# Interface edits in a minibinder against a Pedobacter DUF4843 domain-containing protein

Target sequence: MKKLTLILLCIATLGLASCKKDTIVQNGANNLTIIKYIEPSAWQSSSDGFTLTASLSESRIDPRTFENDAILVYISRGDGNFYEQLPFVYDVQAYSYSVSQGRIDIDIQSSDFQEAIPDRPTSRTRVKIVLIESFQD

Starting binder sequence: SEREKALLALKKLIIEAYIEEQEEALEAYLKNMRKVAAMYKAASGGEKKKVKALAKRVYQRYQMILEENYETFLEAMKKVDELLAQ

Computed backbone of the complex, before any changes:
């Protein structure tokens, strides 16, 4: 059973156990949206040629944010009219990301069964990074 | 409040589980497509069409998994938001 499905089932049982109305209005978690751009020339090829990587410096991913917050990454393959959440595959190019303190790395790999070398993007890539505030237990 | 902190921590767990599931789906997809690539390279001309059909099914299964994970994620987030609003 997937972790996500298990979590949903646990939430459902918590909802059933709730029996008292709480009138406290929750002030929602603070979210921060950061927009960055990757020019086609910024993608760096790995030594074996099978991965293109772009590194995005972001100092707001400090030790606290890195440890406590959830970090989502989206890419728009154009002018921001449409976003796709990483990881995903478009036109056989697989996009994924990893997070380090102060940095996000975005990788492109080919899933083309006829070509192992990924295509370098020909236009700039608009990146949306969402930092979702959480609390350490 | 402690309840609010617990629910916000639960939102983080939901998001991290979702990303983990999406990453596992991608890794399985890439692994399967590497197998398809090997089959395609070994296939004779007539058999190459069957391998292309397999590639399409592998992609479609991956897309279905992504959609299922996303729907479960949205439902889980909605339920936590409802609990936070109580």

All structures and outcomes described here were predicted by a model, and none was measured experimentally.

## The target's N-terminal helix and strand surface

In round 1, V36E+T72Y left the design a weaker predicted binder than the start, which remained the running best. On binder helix 1, Glu36 still lay against target Phe113, placing a charge beside an aromatic ring. On helix 2, Tyr72 kept threonine's contact with target Leu4 but lost Leu8. Either edit could have been responsible.

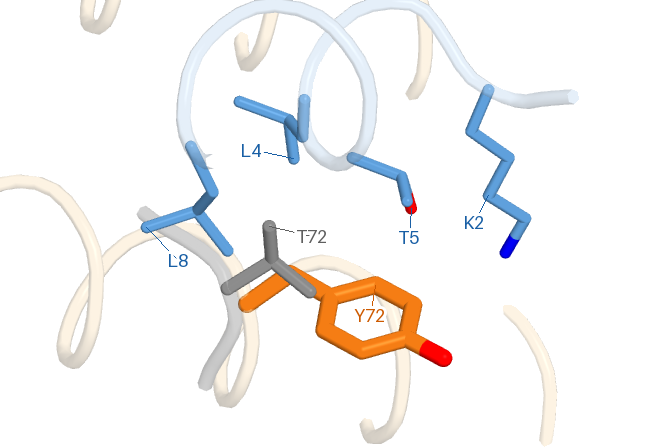
T72Y near target Leu4 and Leu8, with the old side chain in gray, the new one in orange and target residues in blue. These views use one predicted model apiece and draw its polar contacts as dashes; a bond that most other predictions lack is treated as absent in the text.

In round 2, the prediction for L10W+E23K was, in a word, better, and both edits were carried forward. Binder Leu10 had reached only target Ile11, whereas the larger tryptophan covered Ile7, Cys10, Ile11 and Leu14, a hydrophobic helix face. Further along binder helix 1, Lys23 replaced a marginally engaged glutamate and hydrogen-bonded to the backbone of target Tyr97. Both changes plausibly helped.

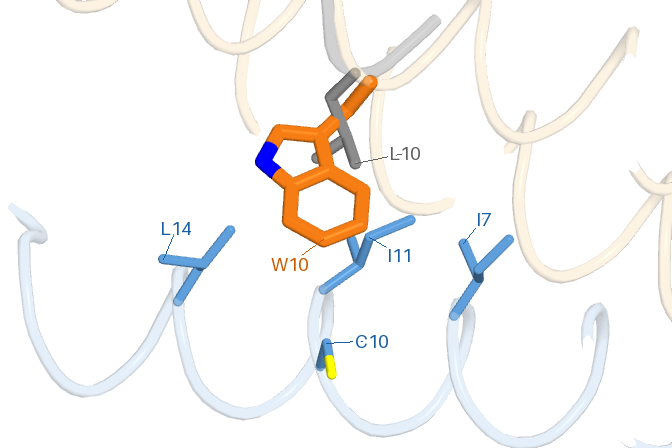
L10W with target Ile7, Cys10, Ile11 and Leu14.

In round 3, variant I15V+Y18R had a predicted affinity similar to that of the running best and was not kept. The shorter Val15 held target Leu72 but lost Ala70 and Ile132, while Arg18 rested on target Leu4 as tyrosine had. New contacts elsewhere, including a hydrogen bond from binder Gln22 to target Gln85, may have compensated.

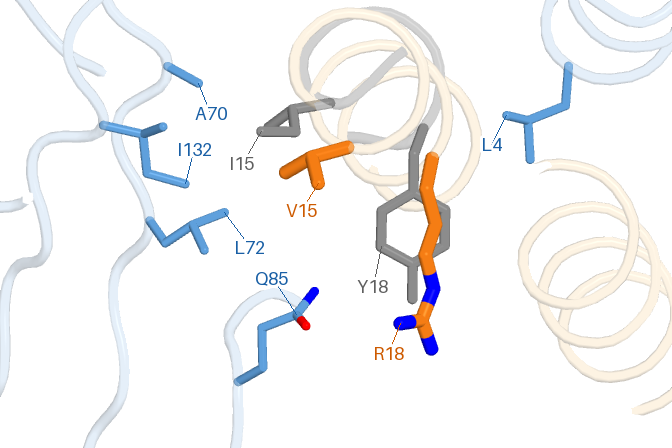
I15V+Y18R with target Leu4, Ala70, Leu72, Gln85 and Ile132.

In round 4, E21I+A37E made the design a far weaker predicted binder and was discarded. Ile21 still met target Leu4 but could not reproduce glutamate's hydrogen bond to the Lys3 backbone. Glu37 put a carboxylate against target Phe113, where a small nonpolar side chain had been. Binder Ala17 and Tyr18 also lost target Leu4, suggesting a looser fit along that helix.

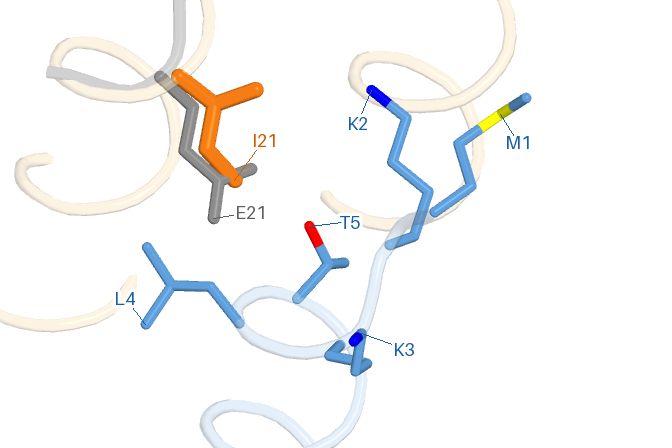
E21I with target Lys2, Lys3 and Leu4.

In round 5, the computed verdict on I15M+E24R was worse, and the running best stood. Met15 retained target Ile132 but gave up Ala70 and Leu72, and position 24 lost only a glancing contact with target Lys3. Because the tolerated valine variant had kept Leu72, a branched side chain reaching that target residue may matter.

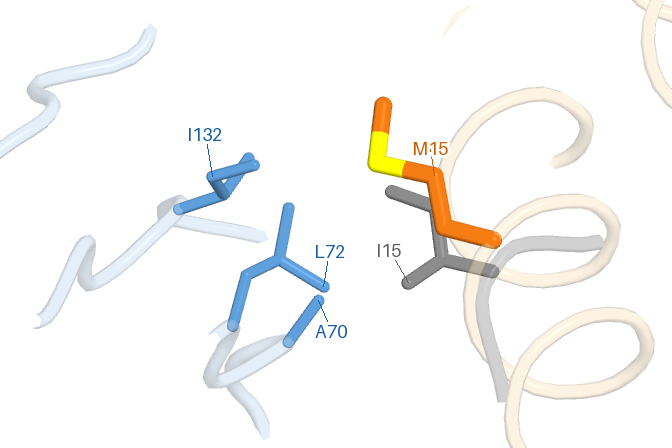
I15M with target Ala70, Leu72 and Ile132.

## Binder helix 2 and the interface rim

In round 6, variant E68N+E75G showed similar predicted affinity and was set aside. Neither residue at binder position 68 engaged the target consistently. Gly75 surrendered most of glutamate's packing against target Leu8, apparently at little cost.

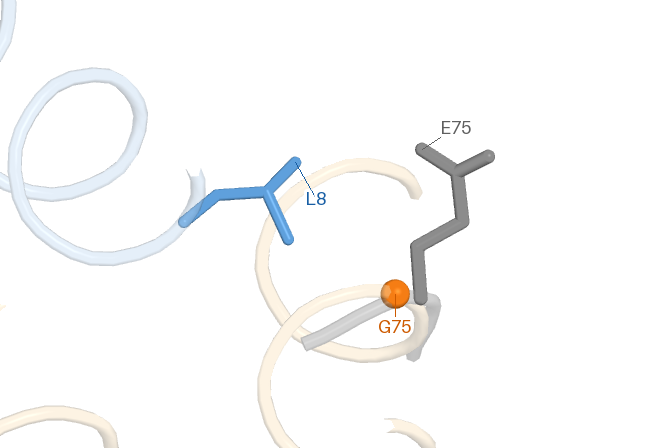
E75G with target Leu8.

In round 7, K79Y left the design about as good a predicted binder and was not adopted. The ring extended lysine's contact with target Ile11 to Leu8 and Ala12, so broader coverage alone did not ensure improvement.

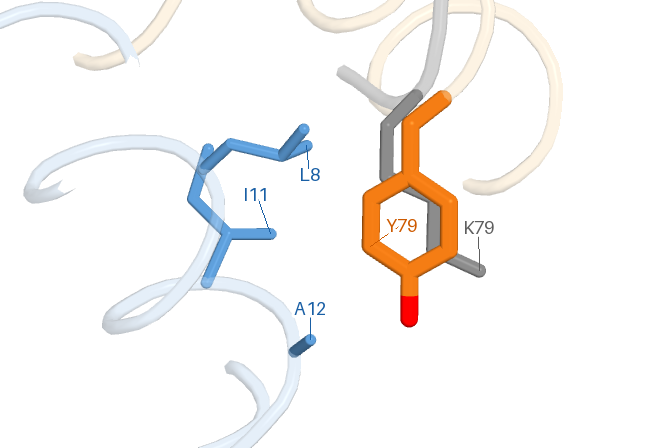
K79Y with target Leu8, Ile11 and Ala12.

In round 8, the modelled result of E4R+L74Y was better, and the pair entered the running best. Binder Glu4 had only grazed target Val25 and Gln26, while the longer arginine settled against Gln26. Position 74 made no stable target contact before or after, although nearby binder Thr72 gained packing on target Leu8. The two contributions could not be separated.

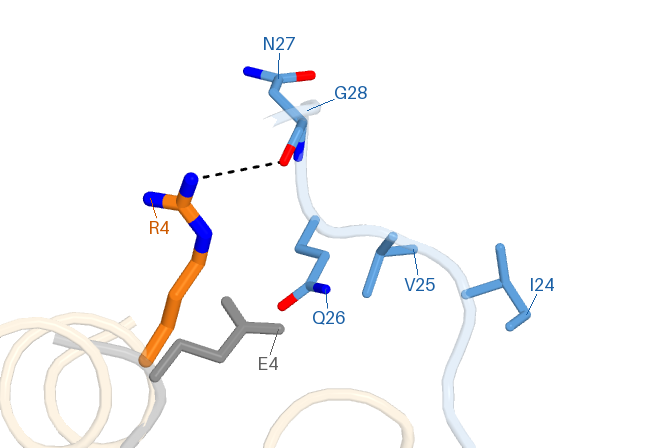
E4R with the target segment from Ile24 to Gly28.

## The middle of binder helix 1 and the adjacent helix

In round 9, variant Y18Q+V36I roughly matched the running best in predicted affinity and was not retained. Gln18 kept target Leu4 and added a hydrogen bond to Gln85, while Ile36 preserved nonpolar contact with target Phe113. An aromatic ring thus seemed dispensable at binder position 18.

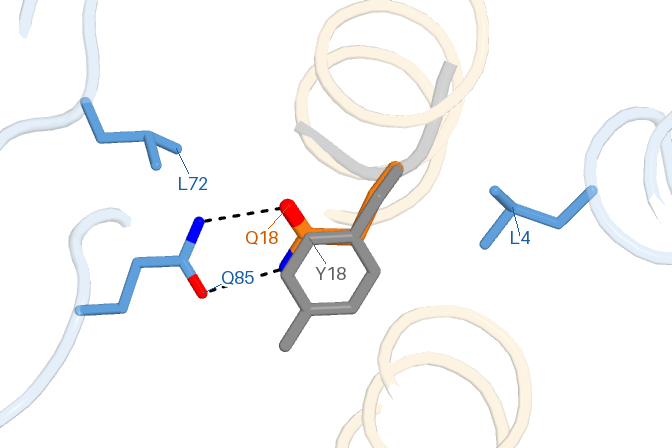
Y18Q with target Leu4, Leu72 and Gln85.

In round 10, K23E+I65V gave a weaker predicted binder and was dropped. Restoring glutamate removed the hydrogen bond to the backbone of target Tyr97, consistent with a need for a donor such as lysine. Position 65 only brushed target Lys2 in either form, making K23E the likelier cause.

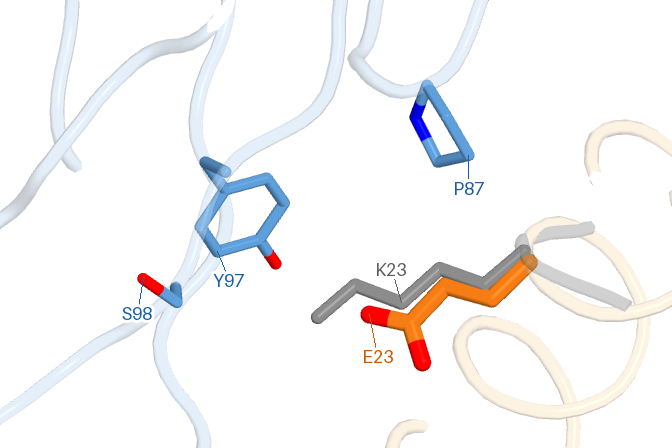
K23E with target Pro87, Tyr97 and Ser98.

In round 11, the prediction for L30K+L84M was far worse, and neither edit was kept. The complex could not be modelled reliably, so no new contacts could be read. Binder Leu30 had nestled against target Ala94, Gln109 and Ser111, whereas Leu84 had scarcely reached Gln26. A charge in the packed site was the more plausible problem.

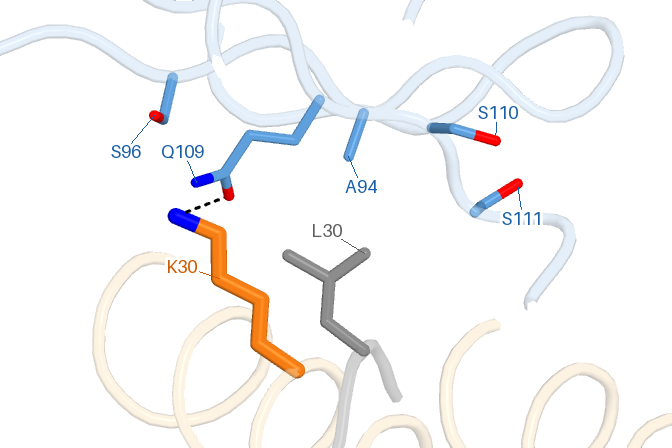
L30K with target Ala94, Gln109 and Ser111.

In round 12, variant L66I had higher predicted affinity and became the running best. Neither isomer at this helix 2 position touched the target steadily. Binder Glu21 gained packing on target Leu4, perhaps through a shift between the binder's helices, but the contacts did not clearly explain the gain.

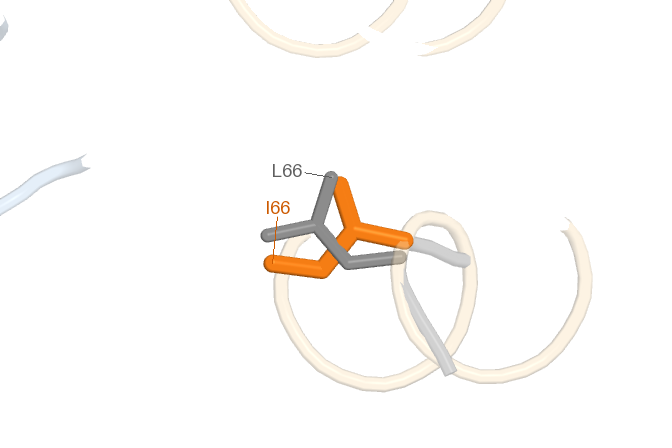
L66I, with no target residue close enough to be drawn.

In round 13, K23W+Q86F left the design a far weaker predicted binder and was rejected. Trp23 lay against target Pro87 and Ser96 but lost the bond to the Tyr97 backbone, and terminal Phe86 had no lasting target contact. Together with round 10, this suggested that lysine's bond mattered and that bulk could not replace it.

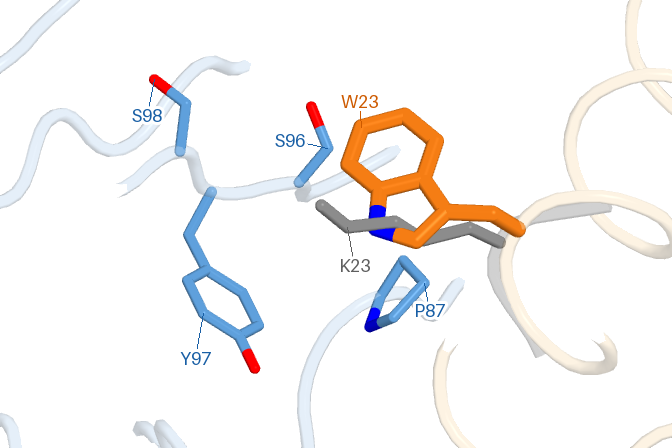
K23W with target Pro87, Ser96 and Tyr97.

## Flanking positions and the binder's C-terminus

In round 14, the computed effect of E16R+E68D was, in a word, neutral, and the pair was not kept. Arg16 packed against target Ala70 and bonded to the Asp69 backbone, both of which glutamate had merely skimmed. Binder Lys12, however, lost its bond to target Glu67, and binder Lys5 and Leu8 lost target Phe135, possibly cancelling the gain. Position 68 stayed marginal.

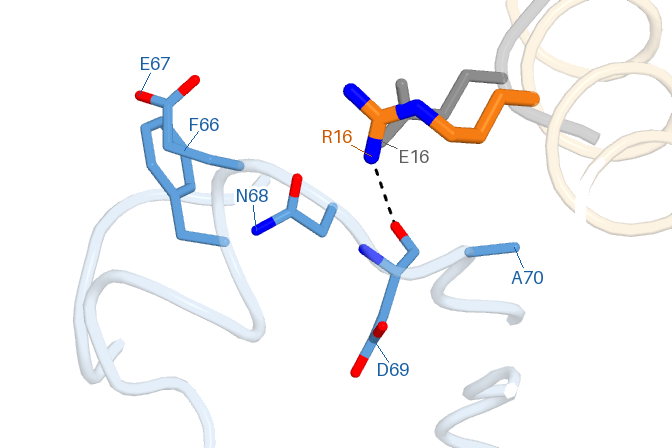
E16R with target Glu67, Asp69 and Ala70.

In round 15, variant I14M+A85Y had similar predicted affinity, and the running best stood. Met14 covered target Ile7 and Ile11 as isoleucine had, conserving the hydrophobic contact. Tyr85 lost only alanine's faint contact with target Asn27.

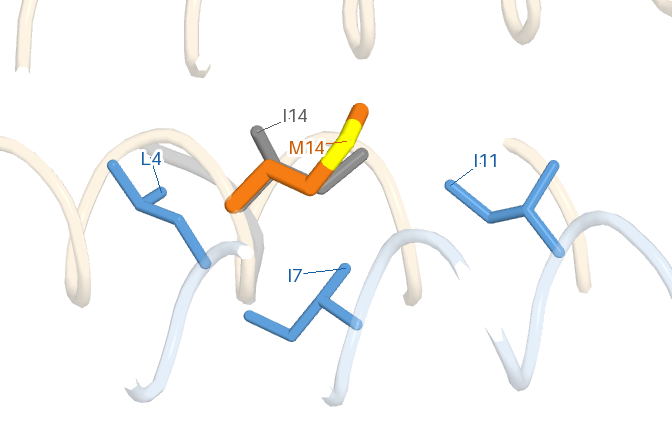
I14M with target Leu4, Ile7 and Ile11.

In round 16, E68G+Q86M yielded a comparable predicted binder and was passed over. Gly68 lost a slight contact with target Lys2, and Met86, like glutamine, only skirted the target loop around Ser18. Both positions appeared peripheral.

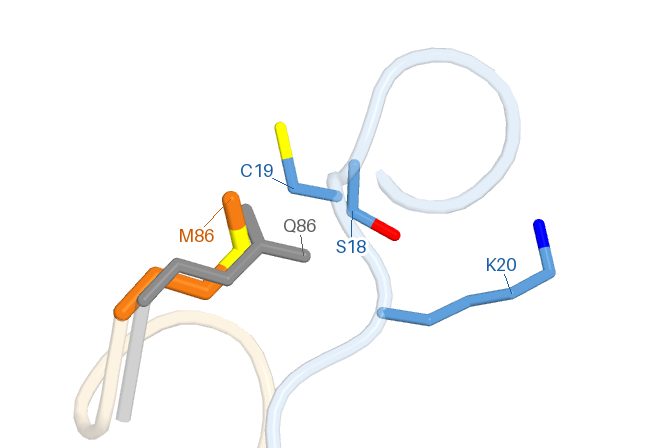
Q86M with target Ser18, Cys19 and Lys20.

In round 17, the prediction for N69R+E75D was neutral, and neither edit advanced. Arg69 exchanged a hydrogen bond to target Lys2 for a close approach of like charges, and the shorter Asp75 largely withdrew from target Leu8. These seemingly unfavorable contacts did not account for the unchanged outcome.

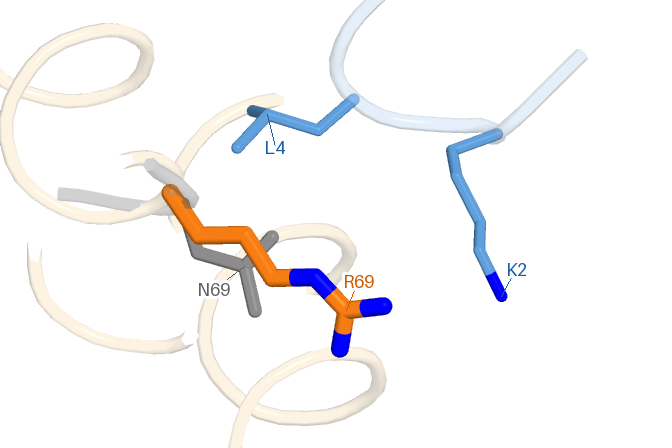
N69R with target Lys2 and Leu4.

## The target-facing side of binder helix 1

In round 18, variant K12T+L30H had far lower predicted affinity and was discarded. No dependable binding geometry emerged. Binder Lys12 had bonded to the backbone of target Glu67 and lain along Asn68, Asp69, Ala70 and Ser134, a span probably beyond threonine. Histidine meanwhile replaced binder Leu30 with a polar ring, and either change might have sufficed.

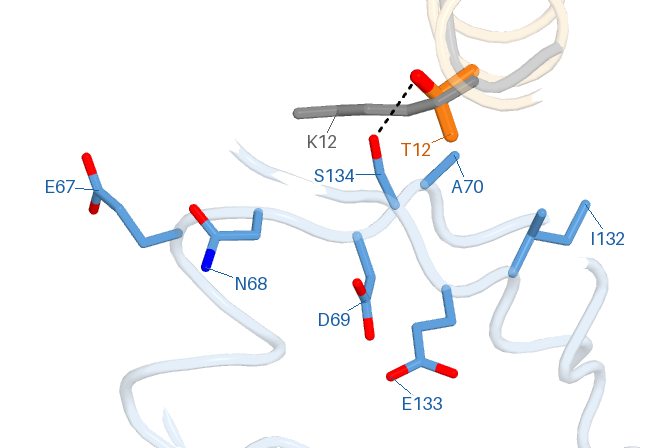
K12T with target Glu67, Asn68, Asp69, Ala70 and Ser134.

In round 19, I14M+L30A left the design a far weaker predicted binder and was not kept. Its placement on the target was again uncertain. Since I14M had been tolerated in round 15, the likely cause was alanine's inability to fill leucine's site against target Ala94, Gln109 and Ser111. Loss of that aliphatic fit would also explain the lysine and histidine variants.

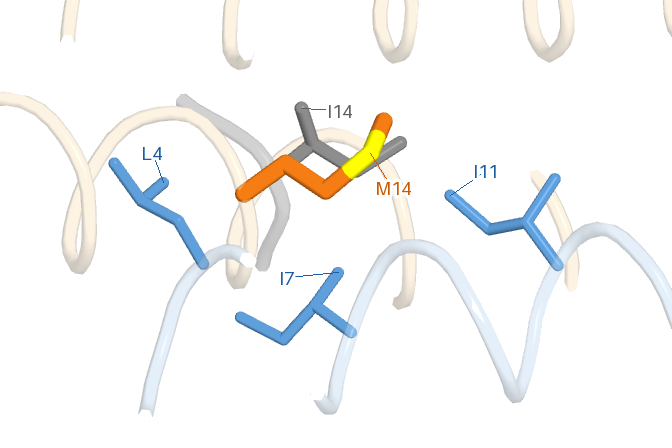
I14M beside target Leu4, Ile7 and Ile11.

## The whole interface

The best design overall came from round 12 and carried E4R+L10W+E23K+L66I+L74Y. It was predicted to bind far better than the start, with a confidently modelled interface.

Final binder sequence: SERRKALLAWKKLIIEAYIEEQKEALEAYLKNMRKVAAMYKAASGGEKKKVKALAKRVYQRYQMIIEENYETFYEAMKKVDELLAQ

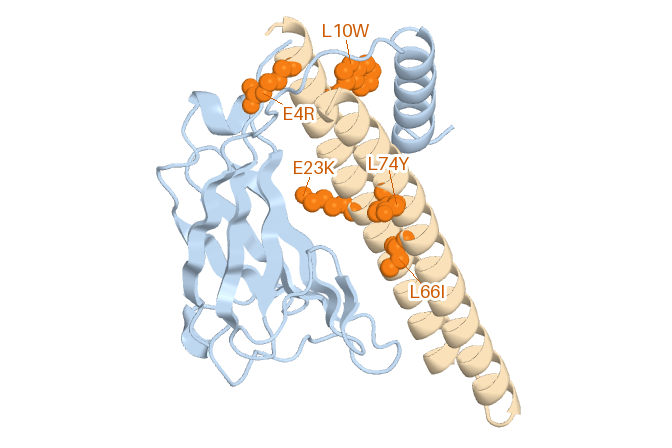
The final complex, with the target in pale blue, the binder in pale orange and side chains that differ from the start as orange spheres.

The predictions favored an interface carried mainly by binder helix 1, although paired edits left most individual assignments inferential. The strongest case was for leucine at position 30, against target Ala94, Gln109 and Ser111. Nonpolar side chains were also favored at positions 10 and 14, where tryptophan and isoleucine covered target Ile7 and Ile11, at position 15, where a branched residue reached target Leu72, and at positions 36 and 37, beside target Phe113. The favored polar contacts went to the target's backbone, from binder Lys12, Glu21 and Lys23 to target Glu67, Lys3 and Tyr97, respectively. Binder Ile66, and Arg4 together with Tyr74, helped for less evident reasons.

The predictions disfavored variants with a charged, polar or small residue at binder position 30, glutamate or tryptophan at 23, threonine at 12, isoleucine at 21, or an acid beside target Phe113. Binder positions 18, 68, 75 and 79 tolerated the substitutions tried but offered no predicted gain.